Redesigning a nanobody against a DUF2255 family protein

The target was a DUF2255 family protein from a Chloroflexota bacterium, with this sequence: MKGMAKKSEDLLWKLAESDEVDIETRRDAKSPLHRTTIWIVPTEDGIYIRSYKGKKGRWYQEAIANPHVTIRVGRRKGAARAEPEHSPLVIRAVNAAYRKKYGERWPEETKEMFKRSILPTTLRLTPA

The starting nanobody, numbered sequentially rather than by an antibody scheme, was: EVQLVESGGGLVQAGGSLRLSCVASGITISDSMMAWYRQPPGNERDWVATIDDEETYYADSVKGRFTVSRDNAKNTLYLQMNSLEPEDTATYYCWDLFYEIWGQGTLVTVSS

The predicted pose of the binder on its target:
């Protein structure tokens, strides 16, 4: 189990190196699967995502209802759990990660991720 | 200028209750995401509870025992702590995301 857990964790971290990833979500096992292109950021302690449409975003609502999601980059994919992050200190670290990864290339889009309506949609991804 | 000042800590027996206050000055807390953290002796700070607008969230270890709230007219954040256990012994801090400031903390000691 230990070696397999680290390999699963390594895959998710490698997927998070991409600028954009696809997240696959569904409300439950009987619901349609949807694929959405999103940003993704690694921090020292975890991997995080946010909905740029806030709480109204379809993939966000589906991930809240069903935390079992898939992260894809091209043909590579990794299963993950998406769980809300409510610690403001972690949210601050996630803000810094967005600035580091995207802030120079996409400064205006990066600022959108810091809006009050967006911050509460911060989800931590862990390997499934 | 901008300050958060915690108060209400003290010595209490297990099973008891305390209400902590965090009074803000130089800022308006009503539009902020704020949280309580605690630092047990010799340990790192742990997240306790968050309030964002009217939504509240709690660490598993305090759910059902602690309630976070704020009074916008008094510019004050509260933490009601019930059914206290010795493991709740810590210095409690409030923190504000938008201003990124800490208070000095208030010590809570829970004796058996």
């Amino acid at each position: 189990m230990k070696g397999m857990a680290k390999k699963s964790e390594d895959l998710l971290w490698k997927l998070a190196e991409s600028d954009e990833v696809d997240i696959e979500t569904r409300r439950d096992a009987k619901s349609p699967l949807h694929r959405t292109t999103i940003w993704i950021v690694p921090t020292e302690d975890g991997i995080y995502i946010r909905s740029y449409k806030g709480k109204k975003g379809r993939w966000y609502q589906e991930a809240i209802a069903n935390p079992h999601v898939t992260i894809r980059v091209g043909r590579r994919k990794g299963a993950a759990r998406a769980e809300p992050e409510h610690s403001p200190l972690v949210i601050r670290a996630v803000n810094a990660a967005y600035r580091k990864k995207y802030g120079e290339r996409w400064p205006e889009e990066t600022k959108e991720m810091f809006k009050r309506s967006i911050l509460p949609t911060t989800l931590r991804l862990t390997p499934a | 200028e901008v300050q958060l000042v915690e108060s209400g800590g003290g010595l209490v027996q297990a099973g008891g209750s305390l209400r902590l206050s965090c009074v803000a000055s130089g800022i308006t807390i009503s539009d902020s995401m704020m949280a309580w953290y605690r630092q047990p002796p010799g340990n790192e700070r742990d997240w306790v509870a968050t309030i964002d607008d009217e939504e509240t969230y709690y660490a598993d270890s305090v759910k059902g025992r602690f309630t976070v709230s704020r009074d916008n007219a008094k510019n004050t954040l509260y933490l009601q702590m019930n059914s206290l256990e010795p493991e709740d012994t810590a210095t409690y801090y409030c923190w504000d995301l938008f201003y990124e400031i800490w208070g000095q903390g208030t010590l809570v000691t829970v004796s058996s």

Nothing was measured at the bench; all structures and effects on binding are predictions.

The first step put glutamate in place of the binder's Asp52, in CDR2, and was predicted to leave binding about as it was. Aspartate had formed a salt bridge with the target's Arg116. The longer glutamate paired with the target's Lys55 instead and lay against Pro120, while the binder's Glu55 lost its own bridge to that lysine. The charges seemed mostly to have traded partners, and the starting design remained the running best.

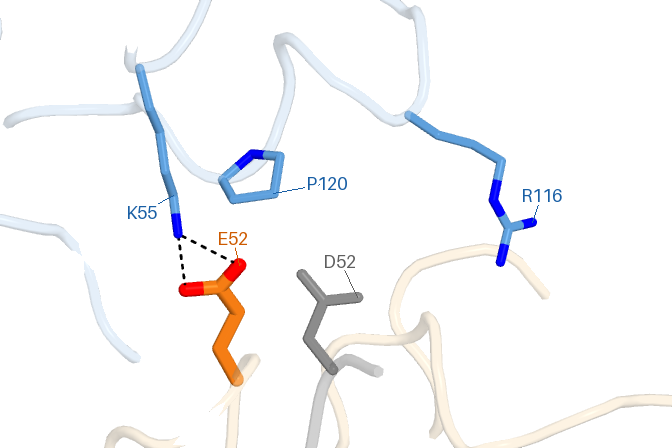
Glutamate in place of Asp52 near the target's Lys55, Arg116 and Pro120, with the old side chain gray, the new one orange and target residues blue. These views use one predicted model apiece and draw its polar contacts as dashes; some don't hold up in repeat predictions, and the text doesn't count them.

The model estimated that leucine in place of Thr50, also in CDR2, greatly diminished binding. Threonine had hydrogen-bonded to the backbone of the target's His86 and rested on Pro88. Leucine is bulkier and has no hydroxyl, which may explain why the variant could not be placed reliably on the target. Thr50 stayed.

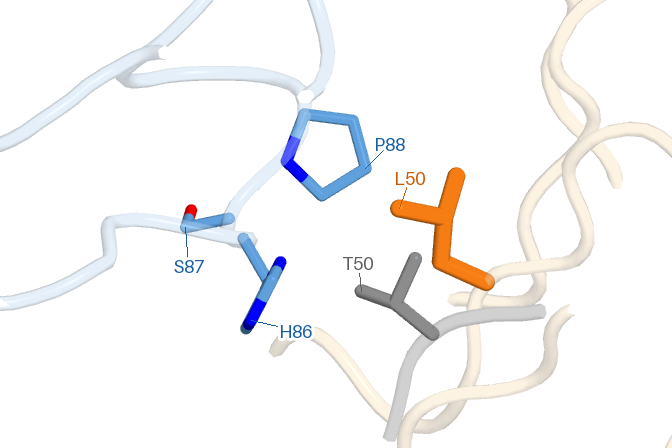
Leucine in place of Thr50, with the target's His86, Ser87 and Pro88.

With glycine in place of Asp53 in CDR2, predicted affinity was lower than that of the running best. Aspartate had only grazed the target's Arg116, and glycine made no lasting contact. Nearby contacts shifted, with the binder's Asp31 losing its backbone hydrogen bond to Arg116 and Asp52 taking over the target's Lys55 from Glu55. Glycine may have loosened the loop, and it was not kept.

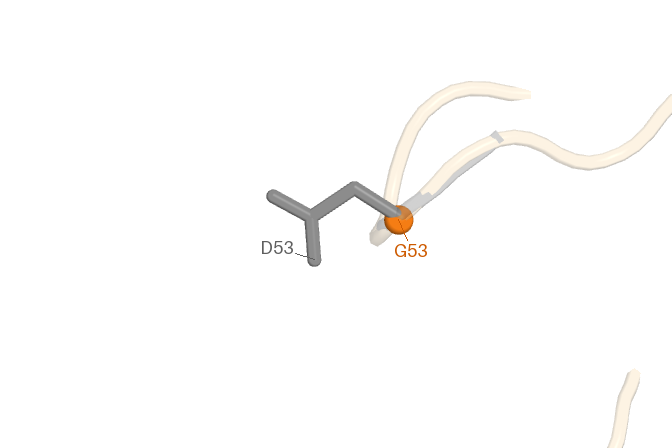
Glycine in place of Asp53, with the old binder laid onto the new pose and no target residue near enough to draw.

Leucine in place of Tyr57 in CDR2 gave the running best a large advantage in predicted binding. The tyrosine ring had lain against the target's His86, and with leucine no dependable complex emerged. A flat aromatic face probably suits that histidine better than a branched chain, so Tyr57 stayed.

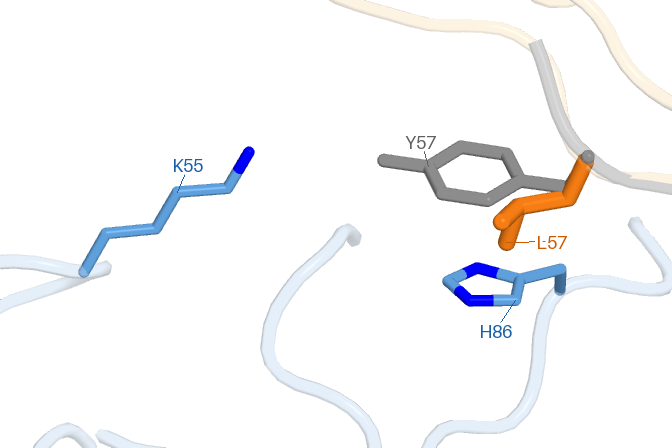
Leucine in place of Tyr57, overlaid on the earlier pose beside the target's Lys55 and His86.

With methionine installed in place of Trp95 in CDR3, the nanobody was expected to be a roughly equivalent binder. Tryptophan had covered the target's Pro88, Leu89 and Arg92. Methionine gave up the arginine but still reached the proline and leucine, suggesting that this nonpolar contact mattered more than the ring itself. The running best was unchanged.

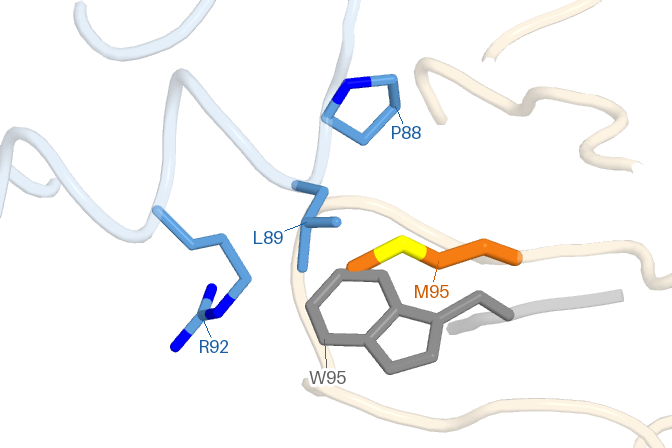
Methionine in place of Trp95, with the target's Pro88, Leu89 and Arg92.

The next step combined proline in place of Met33, tyrosine in place of Glu55 and methionine in place of Leu97, and was flagged as probably far looser than the running best. Met33 in CDR1 had touched the target's Pro88 and Ile91, Glu55 in CDR2 had paired with its Lys55, and Leu97 in CDR3 had touched Pro88 and Arg92. The variant had no trustworthy placement and was dropped, with no single replacement identifiable as the cause.

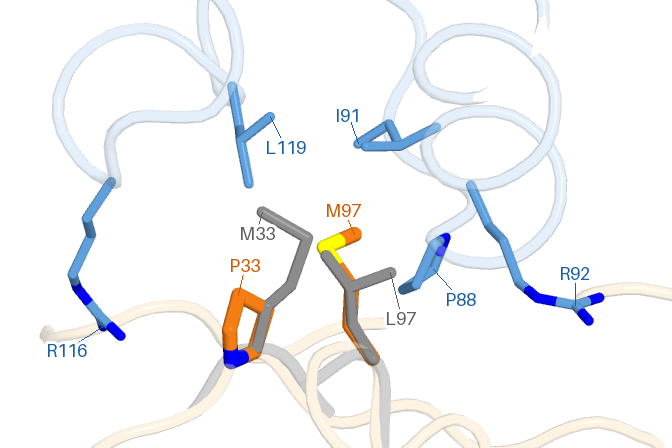
Methionine in place of Leu97 and proline in place of Met33, overlaid on the earlier pose near the target's Pro88, Ile91 and Arg92.

Together, leucine in place of Ser32, glycine in place of Tyr57 and valine in place of Glu100 were predicted to weaken binding greatly. Ser32 in CDR1 had only brushed the target's Arg116, but the other replacements removed the ring on His86 and CDR3's salt bridge to Arg92. Either loss could have contributed to the lack of a convincing complex, and none of the three was kept.

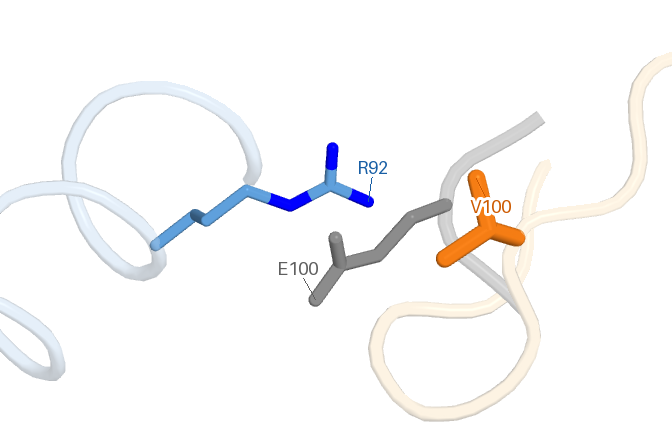
Valine in place of Glu100, with the target's Arg92.

The model estimated that serine in place of Asp31, arginine in place of Tyr57 and methionine in place of Trp95 sharply diminished binding, and it found no reliable arrangement. Methionine alone had been tolerated, and Asp31's hydrogen bond to the target's Arg116 involved backbone. Suspicion therefore fell on losing Tyr57 from His86, though this step did not isolate it. The variant was discarded.

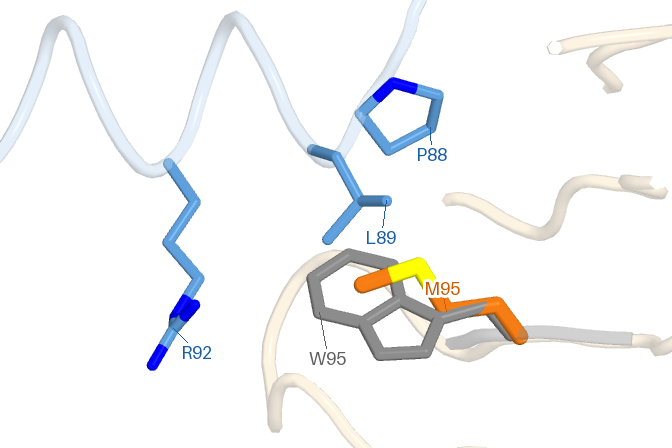
Methionine in place of Trp95, overlaid on the earlier pose with the target's Pro88, Leu89 and Arg92.

With phenylalanine in place of Leu97, affinity was estimated to be higher than that of the running best. Leucine had touched the target's Pro88 and Arg92; the larger ring kept both and reached Ile91 and Leu119. The binder's Met33 also gained contact with Leu119, and its Phe98 with Arg116. The ring appeared to fill a nonpolar patch more completely, and this variant became the running best.

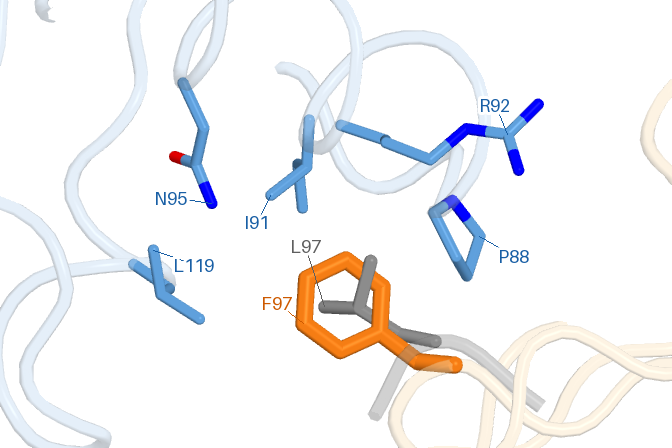
Phenylalanine in place of Leu97, among the target's Pro88, Ile91, Arg92, Asn95 and Leu119.

Leucine in place of Thr50, with serine in place of both Asp52 and Tyr57, left the running best far ahead in predicted binding. These replacements removed the side chains that had engaged the target's His86 and Arg116, including a tyrosine that by now also hydrogen-bonded to its Lys55. The variant's position was uncertain, as it had been with Leu50 alone, and it was set aside.

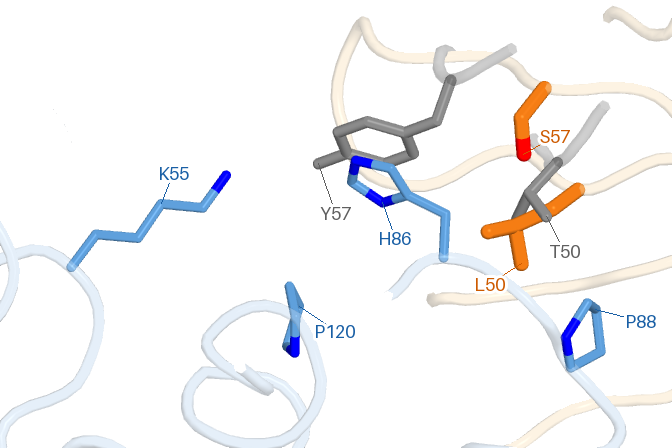
Leucine in place of Thr50 and serine in place of Tyr57, with the target's Lys55, His86, Pro88 and Pro120.

With phenylalanine installed in place of Asp52, the nanobody was expected to be a superior binder. The salt bridge from this position to the target's Arg116 gave way to a ring lying against Arg116 and Pro120, and the binder's neighboring Asp53 took up the bridge. Arginine and proline both offer good surfaces for an aromatic ring, so the design apparently gained packing without sacrificing the charge pair. Carrying Phe52 and Phe97, it became the running best.

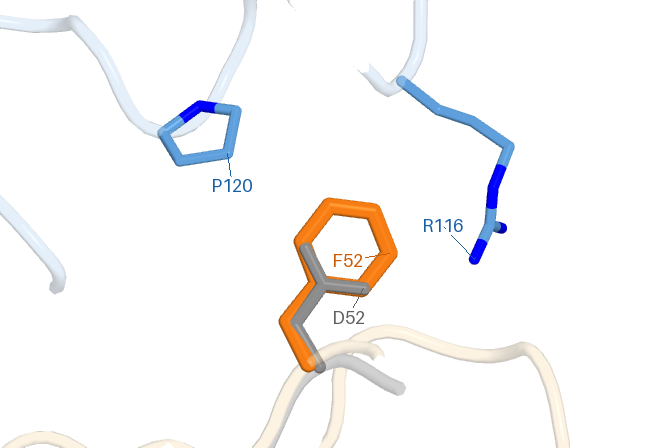
Phenylalanine in place of Asp52, with the target's Arg116 and Pro120.

A variant with alanine in place of Thr50, aspartate in place of Trp95 and leucine in place of Glu100 was flagged as probably far looser than the running best. It lacked the groups that had bonded to the target's His86 backbone and Arg92, and it put a charge where tryptophan had covered Pro88 and Leu89. Any of these could explain why it found no credible fit, and it was dropped.

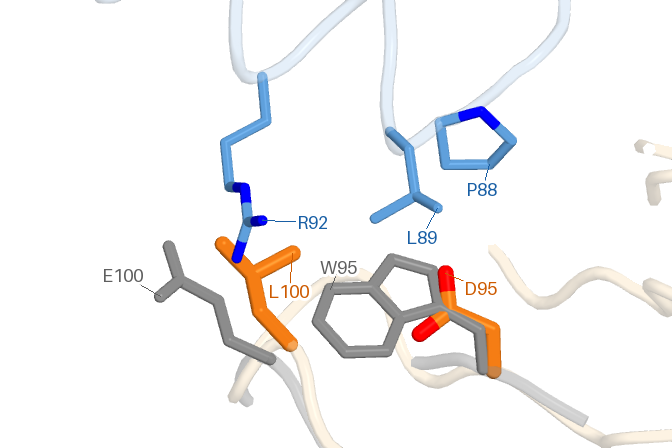
Leucine in place of Glu100 and aspartate in place of Trp95, overlaid on the earlier pose with the target's Pro88, Leu89 and Arg92.

Glutamine in place of Met33 was predicted to weaken binding. Methionine had reached the target's Pro88, Ile91 and Leu119, whereas glutamine retained only Pro88. The two side chains are similar in length, so the polar amide was probably a poor match for this greasy surface. Met33 stayed.

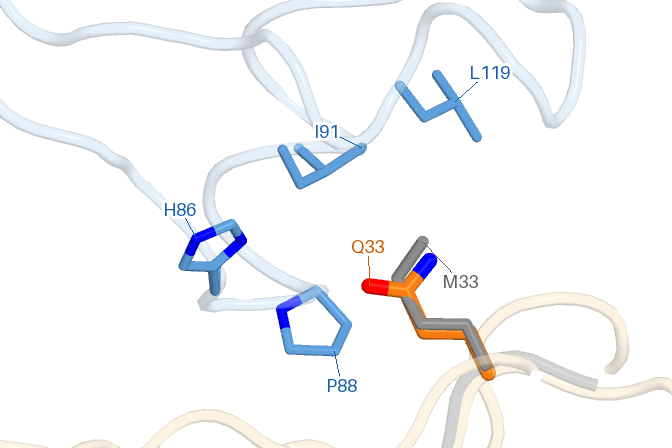
Glutamine in place of Met33, with the target's His86, Pro88, Ile91 and Leu119.

The model estimated that histidine in place of Thr50, glutamate in place of Phe97 and proline in place of Phe98 greatly diminished binding, leaving no well-defined complex. Phe98 had only skimmed the target, but histidine may have been too large beside the target's His86 backbone, and glutamate brought a charge to the patch around Ile91 and Leu119. The effects could not be separated, and nothing was kept.

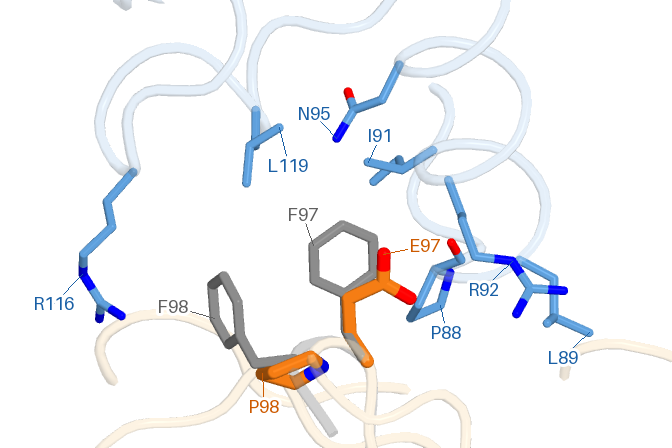
Glutamate in place of Phe97 and proline in place of Phe98, overlaid on the earlier pose near the target's Pro88, Ile91, Arg116 and Leu119.

With tyrosine in place of Phe52, aspartate in place of Glu55 and leucine in place of Phe97, estimated affinity was close to that of the running best. Leucine lost the target's Ile91 and Leu119, while aspartate preserved the bridge to its Lys55. Tyrosine kept the ring contacts and added a hydrogen bond to the Arg116 backbone, perhaps offsetting the loss. The running best stood.

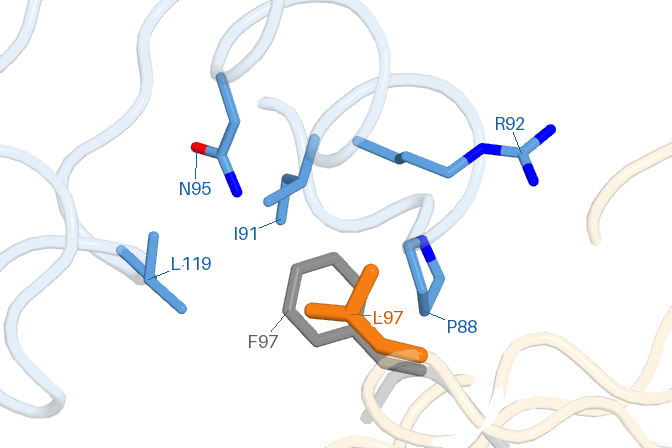
Leucine in place of Phe97, with the target's Pro88, Ile91, Arg92 and Leu119.

Asparagine in place of Asp31, tyrosine in place of Phe98 and histidine in place of Tyr99 gave the variant the advantage in predicted binding. Asn31 in CDR1 kept the backbone hydrogen bond to the target's Arg116. In CDR3, position 98 still only brushed Arg116 and Leu119, position 99 still had no lasting contact, and Glu100 stopped packing against Arg92 while keeping its salt bridge. The contacts did not explain the gain, and all three replacements entered the running best together.

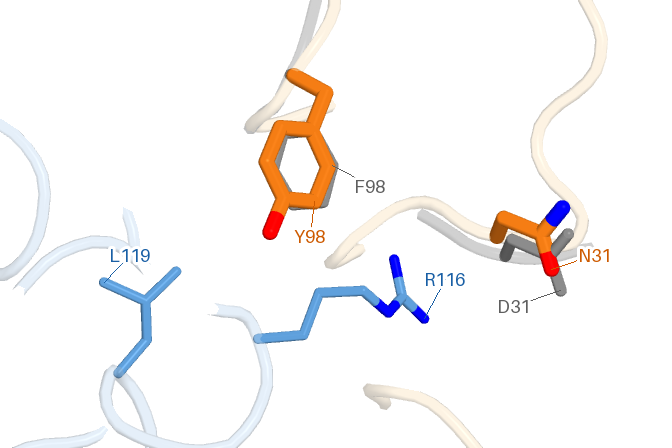
Tyrosine in place of Phe98 and asparagine in place of Asp31, with the target's Arg116 and Leu119.

With aspartate in place of Asn31, tyrosine in place of Phe52 and leucine in place of Phe97, the nanobody was expected to be an inferior binder. Position 31 kept its backbone bond, but leucine again lost the target's Ile91 and Leu119, and this time tyrosine added no hydrogen bond. Uncompensated loss of packing was a plausible cause, though not an isolated one. The running best was retained.

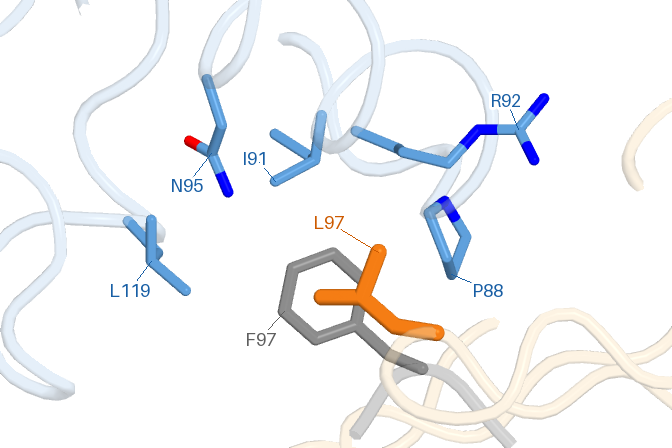
Leucine in place of Phe97, beside the target's Pro88, Ile91, Arg92 and Leu119.

Glutamate in place of Asp53 was flagged as probably indistinguishable from the running best. Both acids formed a salt bridge with the target's Arg116, whose flexible side chain presumably accommodated the extra length. Asp53 stayed.

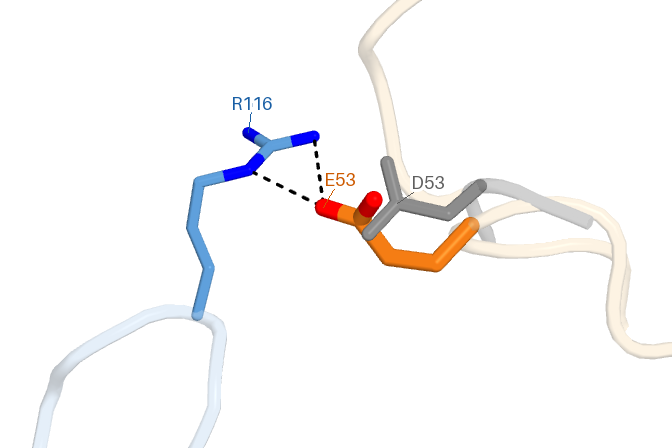
Glutamate in place of Asp53, with the target's Arg116.

Asparagine in place of Asp53 was predicted to leave binding essentially unchanged. The salt bridge became hydrogen bonds to the side chain and backbone of the target's Arg116, and the binder's Phe52 gained contact with Leu119. A neutral polar group seemed able to stand in for the charge, but it was not adopted.

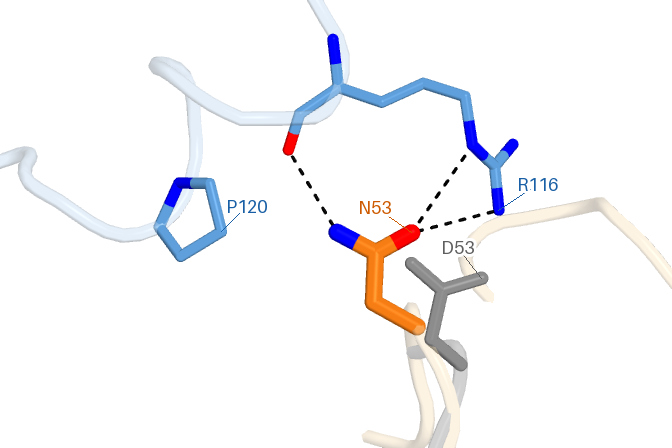
Asparagine in place of Asp53, with the target's Arg116 and Pro120.

The best design overall carried Asn31, Phe52, Phe97, Tyr98 and His99. It was predicted to bind far better than the start, with a confidently modelled interface, and its sequence was: EVQLVESGGGLVQAGGSLRLSCVASGITISNSMMAWYRQPPGNERDWVATIFDEETYYADSVKGRFTVSRDNAKNTLYLQMNSLEPEDTATYYCWDFYHEIWGQGTLVTVSS

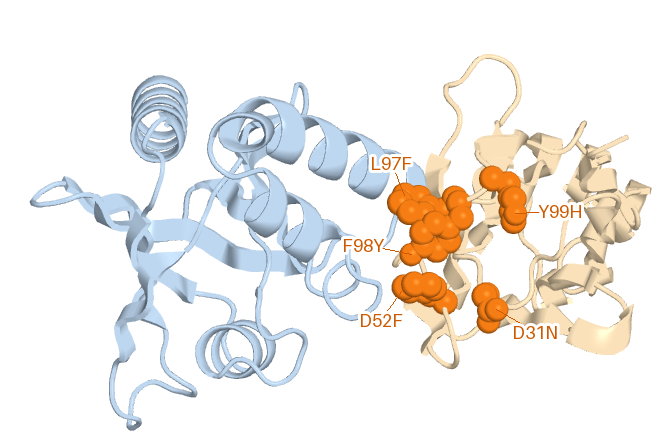
The final complex, with the target pale blue, the binder pale orange and side chains that differ from the start as orange spheres.

The predictions favored a binder that covered the target's helical Pro88, Leu89 and Ile91, and the loop residue Leu119, with nonpolar side chains. That meant methionine at binder position 33, phenylalanine at 97, and tryptophan or methionine at 95, supported by the untested framework residues Ala35, Tyr37, Trp47 and Trp102. They also favored an aromatic ring at 52 against the target's Arg116 and Pro120, and the small hydroxyl-bearing Thr50 and aromatic Tyr57 at its His86.

Around that core, the favored design met the target's basic residues with polar partners: an acid or asparagine at 53 for Arg116, an acid at 55 for Lys55, and Glu100 for Arg92, although the last two were never varied alone. The predictions argued against glycine at 53, glutamine at 33 and, less directly, charges on the nonpolar patch. Above all, they favored leaving Thr50 and Tyr57 in place, since every variant that replaced either was predicted to bind far worse.